# A nanobody against methylglyoxal synthase, swap by swap

Our target was methylglyoxal synthase, the enzyme that makes methylglyoxal from dihydroxyacetone phosphate. The site was a patch where loops met helices and strands.

The target sequence: MVAFAREHVAFLKTCHIVATGTTGQMILDACPELSIRRLKSGPLGGDQQIGALISEGAIDALIFFVDPLSALPHDVDVKALTRLAIVYDIPMALNRATAKAVLRSQTT

The starting nanobody: QVQLVESGGGLVQPGRSLRLSCAASGYTISKAYMAWYRQAPGKQRELVASIAYYFGDIYADSVKGRFTISRDNGKNTVYLQMNSLKPEDTAVYYCNVRFRGYWGQGTQVTVSS

In silico complex, binder last:
Amino acid sequence: MVAFAREHVAFLKTCHIVATGTTGQMILDACPELSIRRLKSGPLGGDQQIGALISEGAIDALIFFVDPLSALPHDVDVKALTRLAIVYDIPMALNRATAKAVLRSQTT
Amino acid sequence: QVQLVESGGGLVQPGRSLRLSCAASGYTISKAYMAWYRQAPGKQRELVASIAYYFGDIYADSVKGRFTISRDNGKNTVYLQMNSLKPEDTAVYYCNVRFRGYWGQGTQVTVSS
Repeated sequence: MVAFAREHVAFLKTCHIVATGTTGQMILDACPELSIRRLKSGPLGGDQQIGALISEGAIDALIFFVDPLSALPHDVDVKALTRLAIVYDIPMALNRATAKAVLRSQTT
Repeated sequence: QVQLVESGGGLVQPGRSLRLSCAASGYTISKAYMAWYRQAPGKQRELVASIAYYFGDIYADSVKGRFTISRDNGKNTVYLQMNSLKPEDTAVYYCNVRFRGYWGQGTQVTVSS
């Protein structure tokens, strides 16, 4: 995620970014010019806070990198966010290649 | 069928003001992530301002303090108030729904003595 944010900082500066607490801090440390609202960490309900924002219509794109090679203690939360993004027809990227495509569609 | 129609562009002297309008049809803008972009001759299209539903506005550094983005949900319209215009603001201005791929046709703004 941090490497992706550094690569796309020029575009991301034009966005409001919402992130879980740890991820948001890591991105801010690497890219201090970004506008990031940090939510709770994933284990403390950050993913549920993102889900609430999706249901309120506040999220316009979801980028959530999934590592299928690691056991994730919150893979139920990943499935819940994925379902909400589908229900509300929000552009969603679960890997870097798709995330690049989502961002590229917003440039000329 | 979504349409975004920009209006309010024109030729003005430096230091003057213009207000651009983007009227949307077929799409409700009240919770949308709306933006104004501009493209000057020989330059790449750049973000000028954006307005999000739950978050504050974002402005390009070159227009901060001079331009204001706003929306009127009753008219389903987004505005760009452009004050203290400079020759460097000369461009075609485009309205956009971010992450949905909808663009207007553009309106020309020319700032010249």

Every structure and binding outcome here was computed, and none was measured. Numbering ran sequentially along each chain, without an antibody scheme. Each variant carried swaps in the binder and was compared with the baseline, the best design so far.

## D57L+I58K

We began in CDR2, where D57 only grazed the target's H16 and I58 rested on its T14, C15 and H16. In this variant the predicted hold was stronger, and it became the baseline.

L57 stayed peripheral, while K58 kept the packing and added hydrogen bonds to the target's S35 and K13 backbone. Lysine's long stem and polar tip plausibly helped, though the swaps came together.

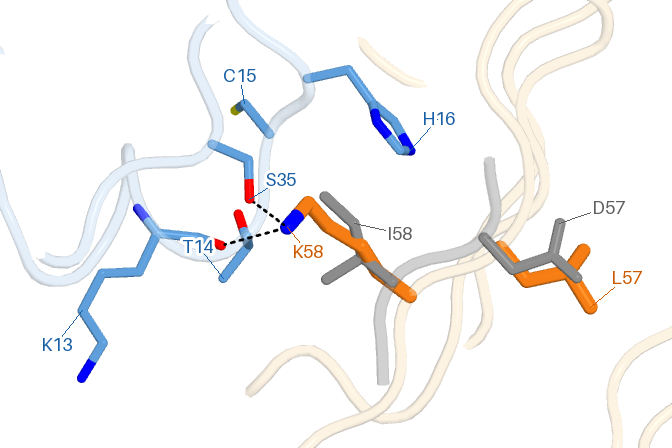
I58K+D57L near target K13, T14, C15, H16 and S35, with old side chains gray, new ones orange and target residues blue. These views use one predicted model apiece and draw its polar contacts as dashes; some don't hold up in repeat predictions, and the text doesn't count them.

## Y33W

In CDR1, Y33 lay against the target's H16 and D60 and hydrogen-bonded to the H16 backbone. Y33W was predicted to be a wash, so tyrosine stayed. Tryptophan lost that bond but reached target C15, perhaps an even trade.

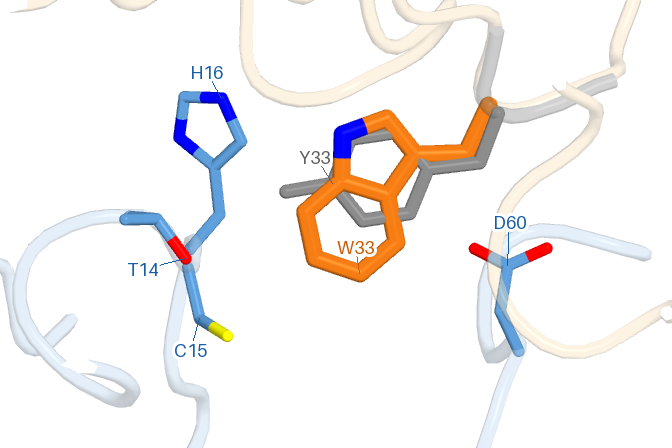
Y33W beside target C15, H16 and D60.

## K58D

The binder's K58 lay along target T14 to H16, bonding to S35 and the K13 backbone. Against the baseline, the computed outcome for K58D was a loss. Aspartate merely brushed target H16, probably because it was too short and could not donate lysine's hydrogen bonds.

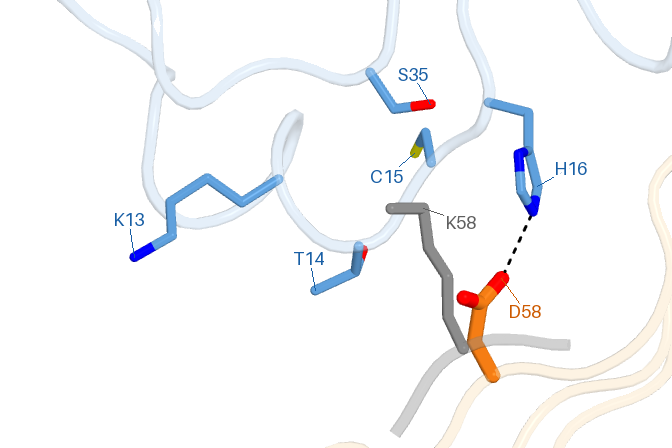
K58D beside target K13, T14, H16 and S35.

## G56E

The binder's G56 bonded through its backbone to target H16. Swapping in glutamate left a weaker predicted binder. That bond survived, but binder Y33 lost its packing on H16, and F55 left target A58. A side chain here may have unsettled the loop.

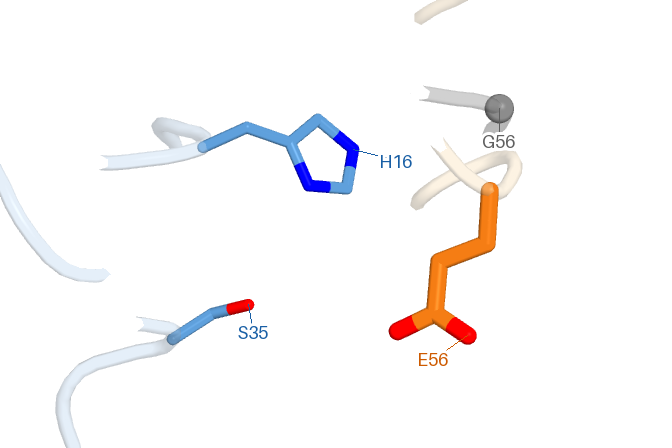
G56E beside target H16 and S35.

## S50Y

Next came S50Y, at a CDR2 serine that scarcely met target T14. It worsened modelled binding greatly. No reliable placement of the binder emerged, so we could only suspect that the ring lacked room.

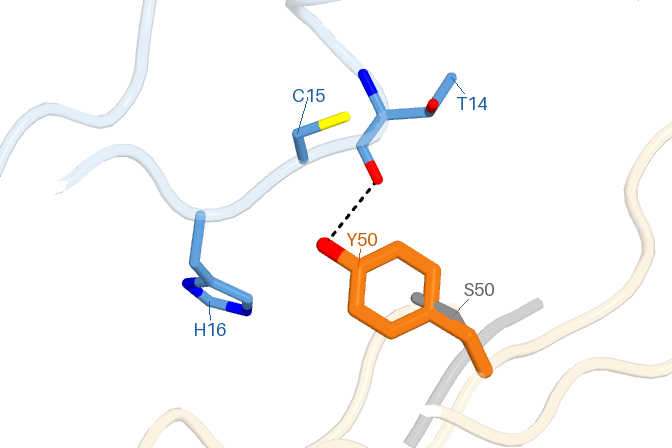
S50Y beside target T14, C15 and H16.

## L57R+R98K

The binder's L57 skimmed target H16, while R98, in CDR3, hydrogen-bonded to both side chain and backbone of target T14. The prediction for this pair was unfavorable.

R57 remained marginal, and K98 lost the bond to the backbone. Lysine may have been a poor substitute for arginine's broad, branched tip, although either swap could have contributed.

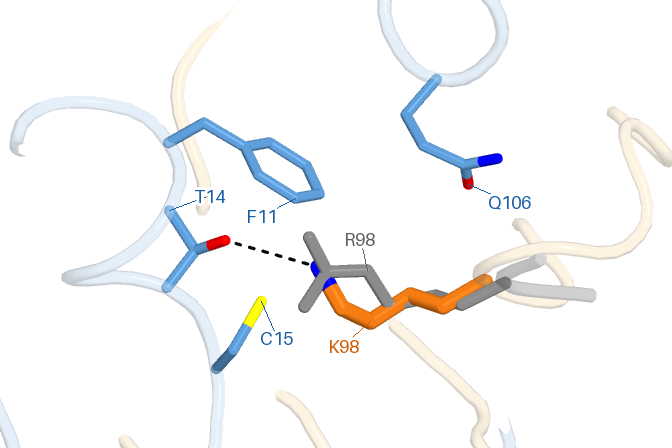
R98K beside target F11, T14 and Q106.

## K58V+R100N

The binder's K58 engaged target K13 to H16 and S35, and R100 bonded to the backbone of target D89. With both swapped, the predicted hold was far weaker. The complex was too uncertain to read contacts from, but shortening both side chains may have released separate anchors.

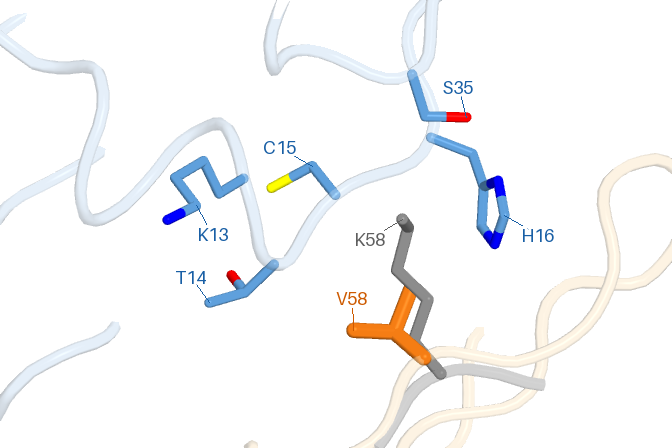
K58V beside target K13, T14, H16 and S35.

## G56Q+R100H

Here the old links ran from binder G56 to target H16 and from binder R100 to target D89. G56Q+R100H was predicted to be a large setback.

Q56 kept its backbone bond, while H100 lost its bond and only skirted target D60 and D89 to P91. Histidine's shorter reach was a plausible cause, as was losing glycine.

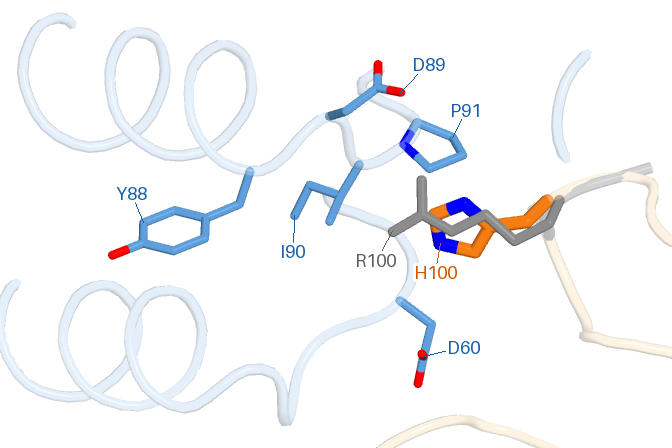
R100H beside target D60, D89, I90 and P91.

## F55W

Back in CDR2, F55 sat among the target's H16, V18, R37 and A58. Relative to the baseline, F55W was a computed gain, and it was carried forward.

Tryptophan kept those neighbors, reached target L53 and hydrogen-bonded to the A58 backbone, while its own backbone bonded to H16. Binder Y33 gave up its bond to H16. This partly greasy patch apparently suited a larger ring with an NH donor, which phenylalanine lacks.

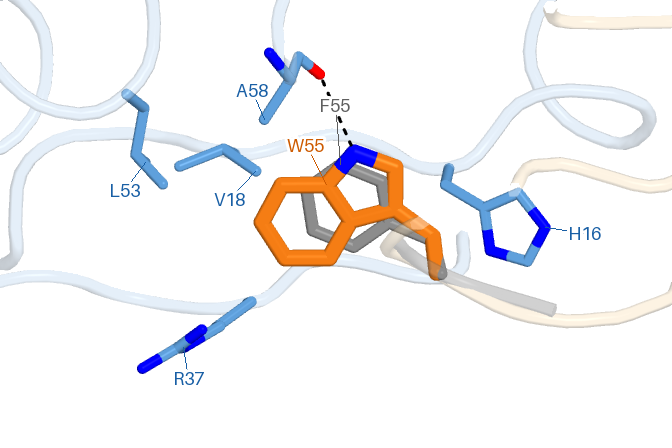
F55W among target H16, V18, R37, L53 and A58.

## R100Y

The binder's R100 now touched target I90 as well as bonding to the D89 backbone. Swapping in tyrosine weakened predicted binding.

Y100 kept the bond and leaned on target P91, while binder K58 lost its link to S35. A hydrogen bond alone seemed insufficient, suggesting that positive charge mattered beside the acidic D89.

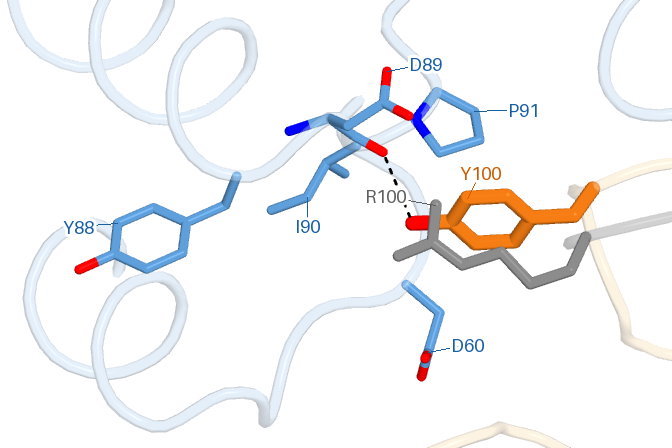
R100Y beside target D89, I90 and P91.

## Y33F+Y54K

This pair replaced two tyrosines. Y33 lay on target H16 and D60, now bonding to the T14 backbone, and Y54 touched target G57 and A58 and bonded to the E56 backbone. The variant improved modelled binding and became the baseline.

F33 kept the packing without the hydroxyl, and K54 formed a salt bridge with target E56 while still touching A58. Binder K31 picked up the E56 backbone, though binder G56 lost its bond to H16. Charge pairing was an attractive explanation, but neither swap was tested alone.

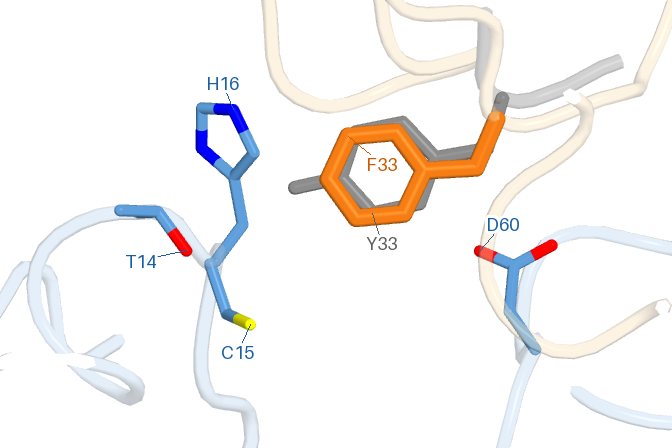
Y33F beside target T14, H16 and D60.

## S50H

The binder's S50 still hardly reached target T14. The prediction for histidine here was strongly unfavorable.

H50 pressed on target T14 and H16 and bonded to the T14 backbone, yet binder K54, K58 and F99 lost contact with A58, S35 and C15, respectively. As suspected for tyrosine, bulk here may have pried apart more useful contacts.

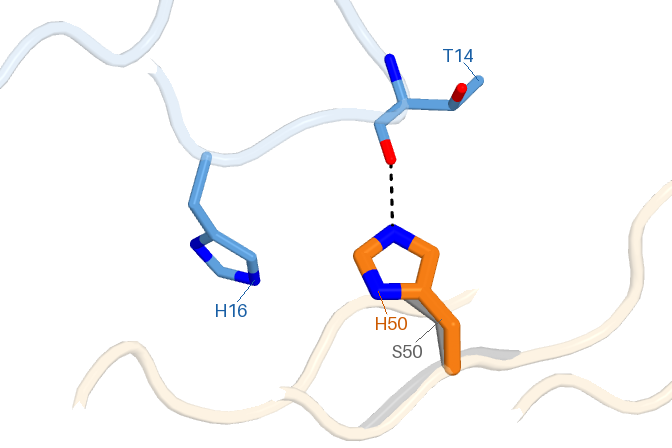
S50H beside target T14 and H16.

## G56Y+R98L

By now binder G56 only brushed target H16, while R98 lay against target F11 and bonded to T14. In this variant the predicted hold was much weaker, and no dependable pose was found. Leucine's side chain could not supply hydrogen bonds, and tyrosine may have strained CDR2, but we could not separate those effects.

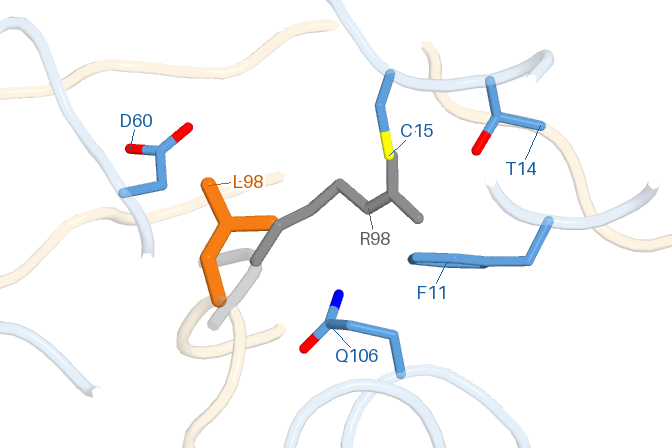
R98L beside target F11, T14 and Q106.

## Y53N+R98F

The binder's Y53 covered target G57 and A58, and R98 held F11 and T14. Y53N+R98F was predicted to be a major setback.

N53 made no lasting contact. F98 nestled against target F11, C15 and Q106 without bonding to T14, and binder R100 lost the salt bridge it had in the baseline with D89. The new packing apparently could not cover the combined losses.

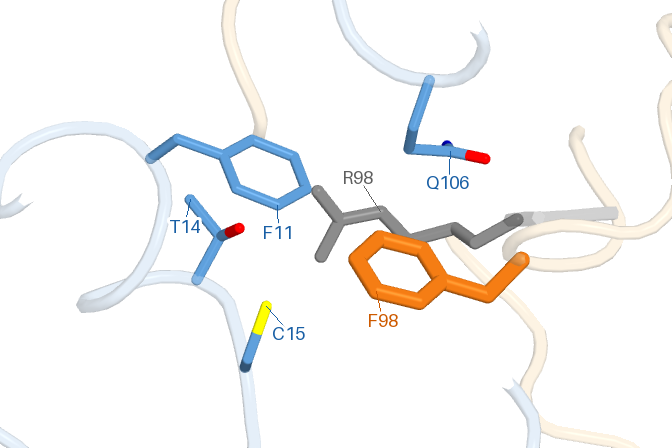
R98F beside target F11, T14, C15 and Q106.

## F33L+F99T

The binder's F33 rested on target H16 and D60. Its F99 sat among target F11, C15, D60, A61, V102 and Q106, with a backbone bond to Q106. The computed outcome against the baseline was a heavy loss. No trustworthy pose remained to explain it, though removing both rings presumably cost substantial packing.

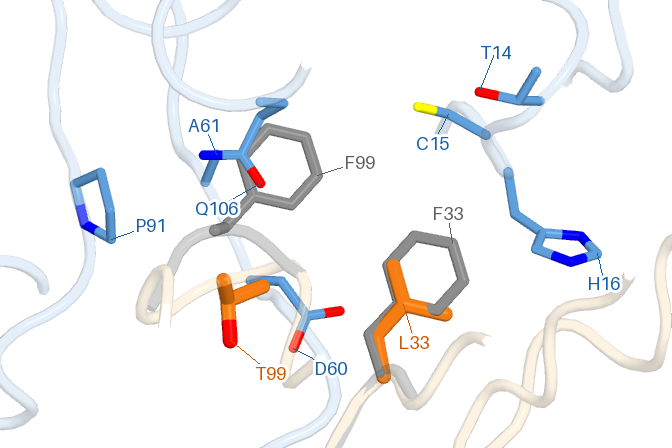
F33L+F99T laid onto the earlier design's pose, near target C15, H16, D60, A61 and Q106.

## R98Q+F99V

In CDR3, R98 engaged target F11 and T14, and F99 filled the adjoining hollow. Swapping in glutamine and valine left a far weaker predicted binder.

Q98 preserved the T14 bonds and added one to Q106, but left F11. V99 made backbone bonds to target S105 and Q106, yet packed only against D60, and binder R100 lost its salt bridge. Extra hydrogen bonds seemingly could not replace buried surface and charge.

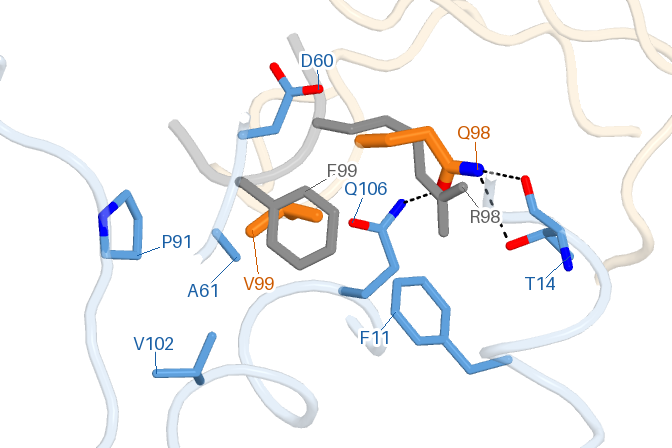
R98Q+F99V among target F11, T14, D60, V102 and Q106.

## K31T+R100S

The binder's K31 bonded to the backbone of target E56, and R100 held target D89 by a hydrogen bond and a salt bridge. Replacing both sharply worsened modelled binding.

T31 settled against target G57, and S100 had no stable partner. Losing long, positive side chains near acidic residues probably hurt, in unknown shares.

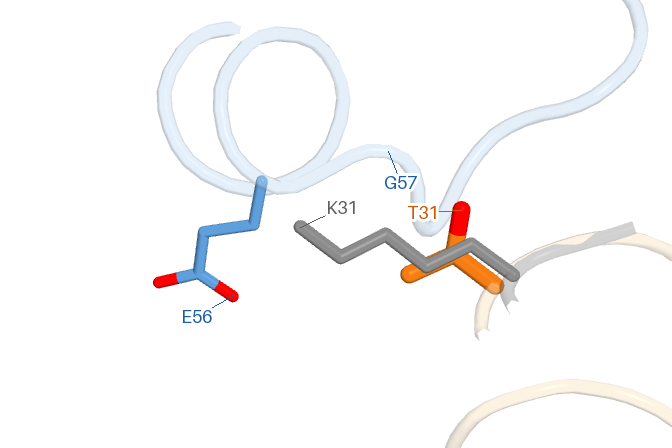
K31T beside target E56 and G57.

## F33Y+R98S

The binder's F33 met target H16 and D60, while R98 met F11 and T14. The prediction for this pair was highly unfavorable.

Y33 regained the T14 backbone bond but left H16, and S98 only grazed target Q106. Since earlier baselines had tolerated Y33, losing arginine seemed the likelier cause, though this variant did not isolate it.

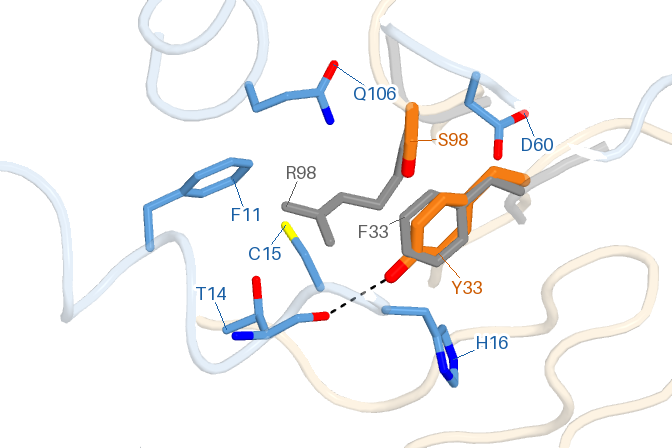
F33Y+R98S among target F11, T14, H16, D60 and Q106.

## Y33F+Y54K+F55W+D57L+I58K

These swaps made up the best design, which was predicted to bind far better than the starting nanobody.

Its sequence: QVQLVESGGGLVQPGRSLRLSCAASGYTISKAFMAWYRQAPGKQRELVASIAYKWGLKYADSVKGRFTISRDNGKNTVYLQMNSLKPEDTAVYYCNVRFRGYWGQGTQVTVSS

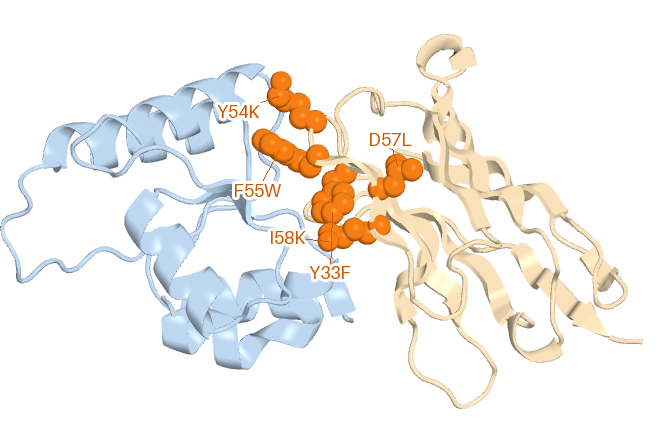
The final complex, with the target pale blue, the binder pale orange and the changed side chains as orange spheres.

So what did this target want? In CDR2, the predictions favored tryptophan at 55, against target H16, V18, L53 and A58, and a long hydrogen-bond donor, lysine, at 58. In CDR3, they favored arginine at 100, beside target D89.

On the less direct evidence of paired swaps, they favored arginine at 98 for target T14, phenylalanine at 99 for the hollow by target F11 and V102, and lysines at 31 and 54 near target E56. Binder position 33 accepted several aromatic rings, while 57 had little contact.

The predictions argued against bulk at binder position 50, replacing glycine at 56, an acid at 58, and shortening or neutralizing the CDR3 arginines. They favored added contacts mainly when those anchors stayed in place.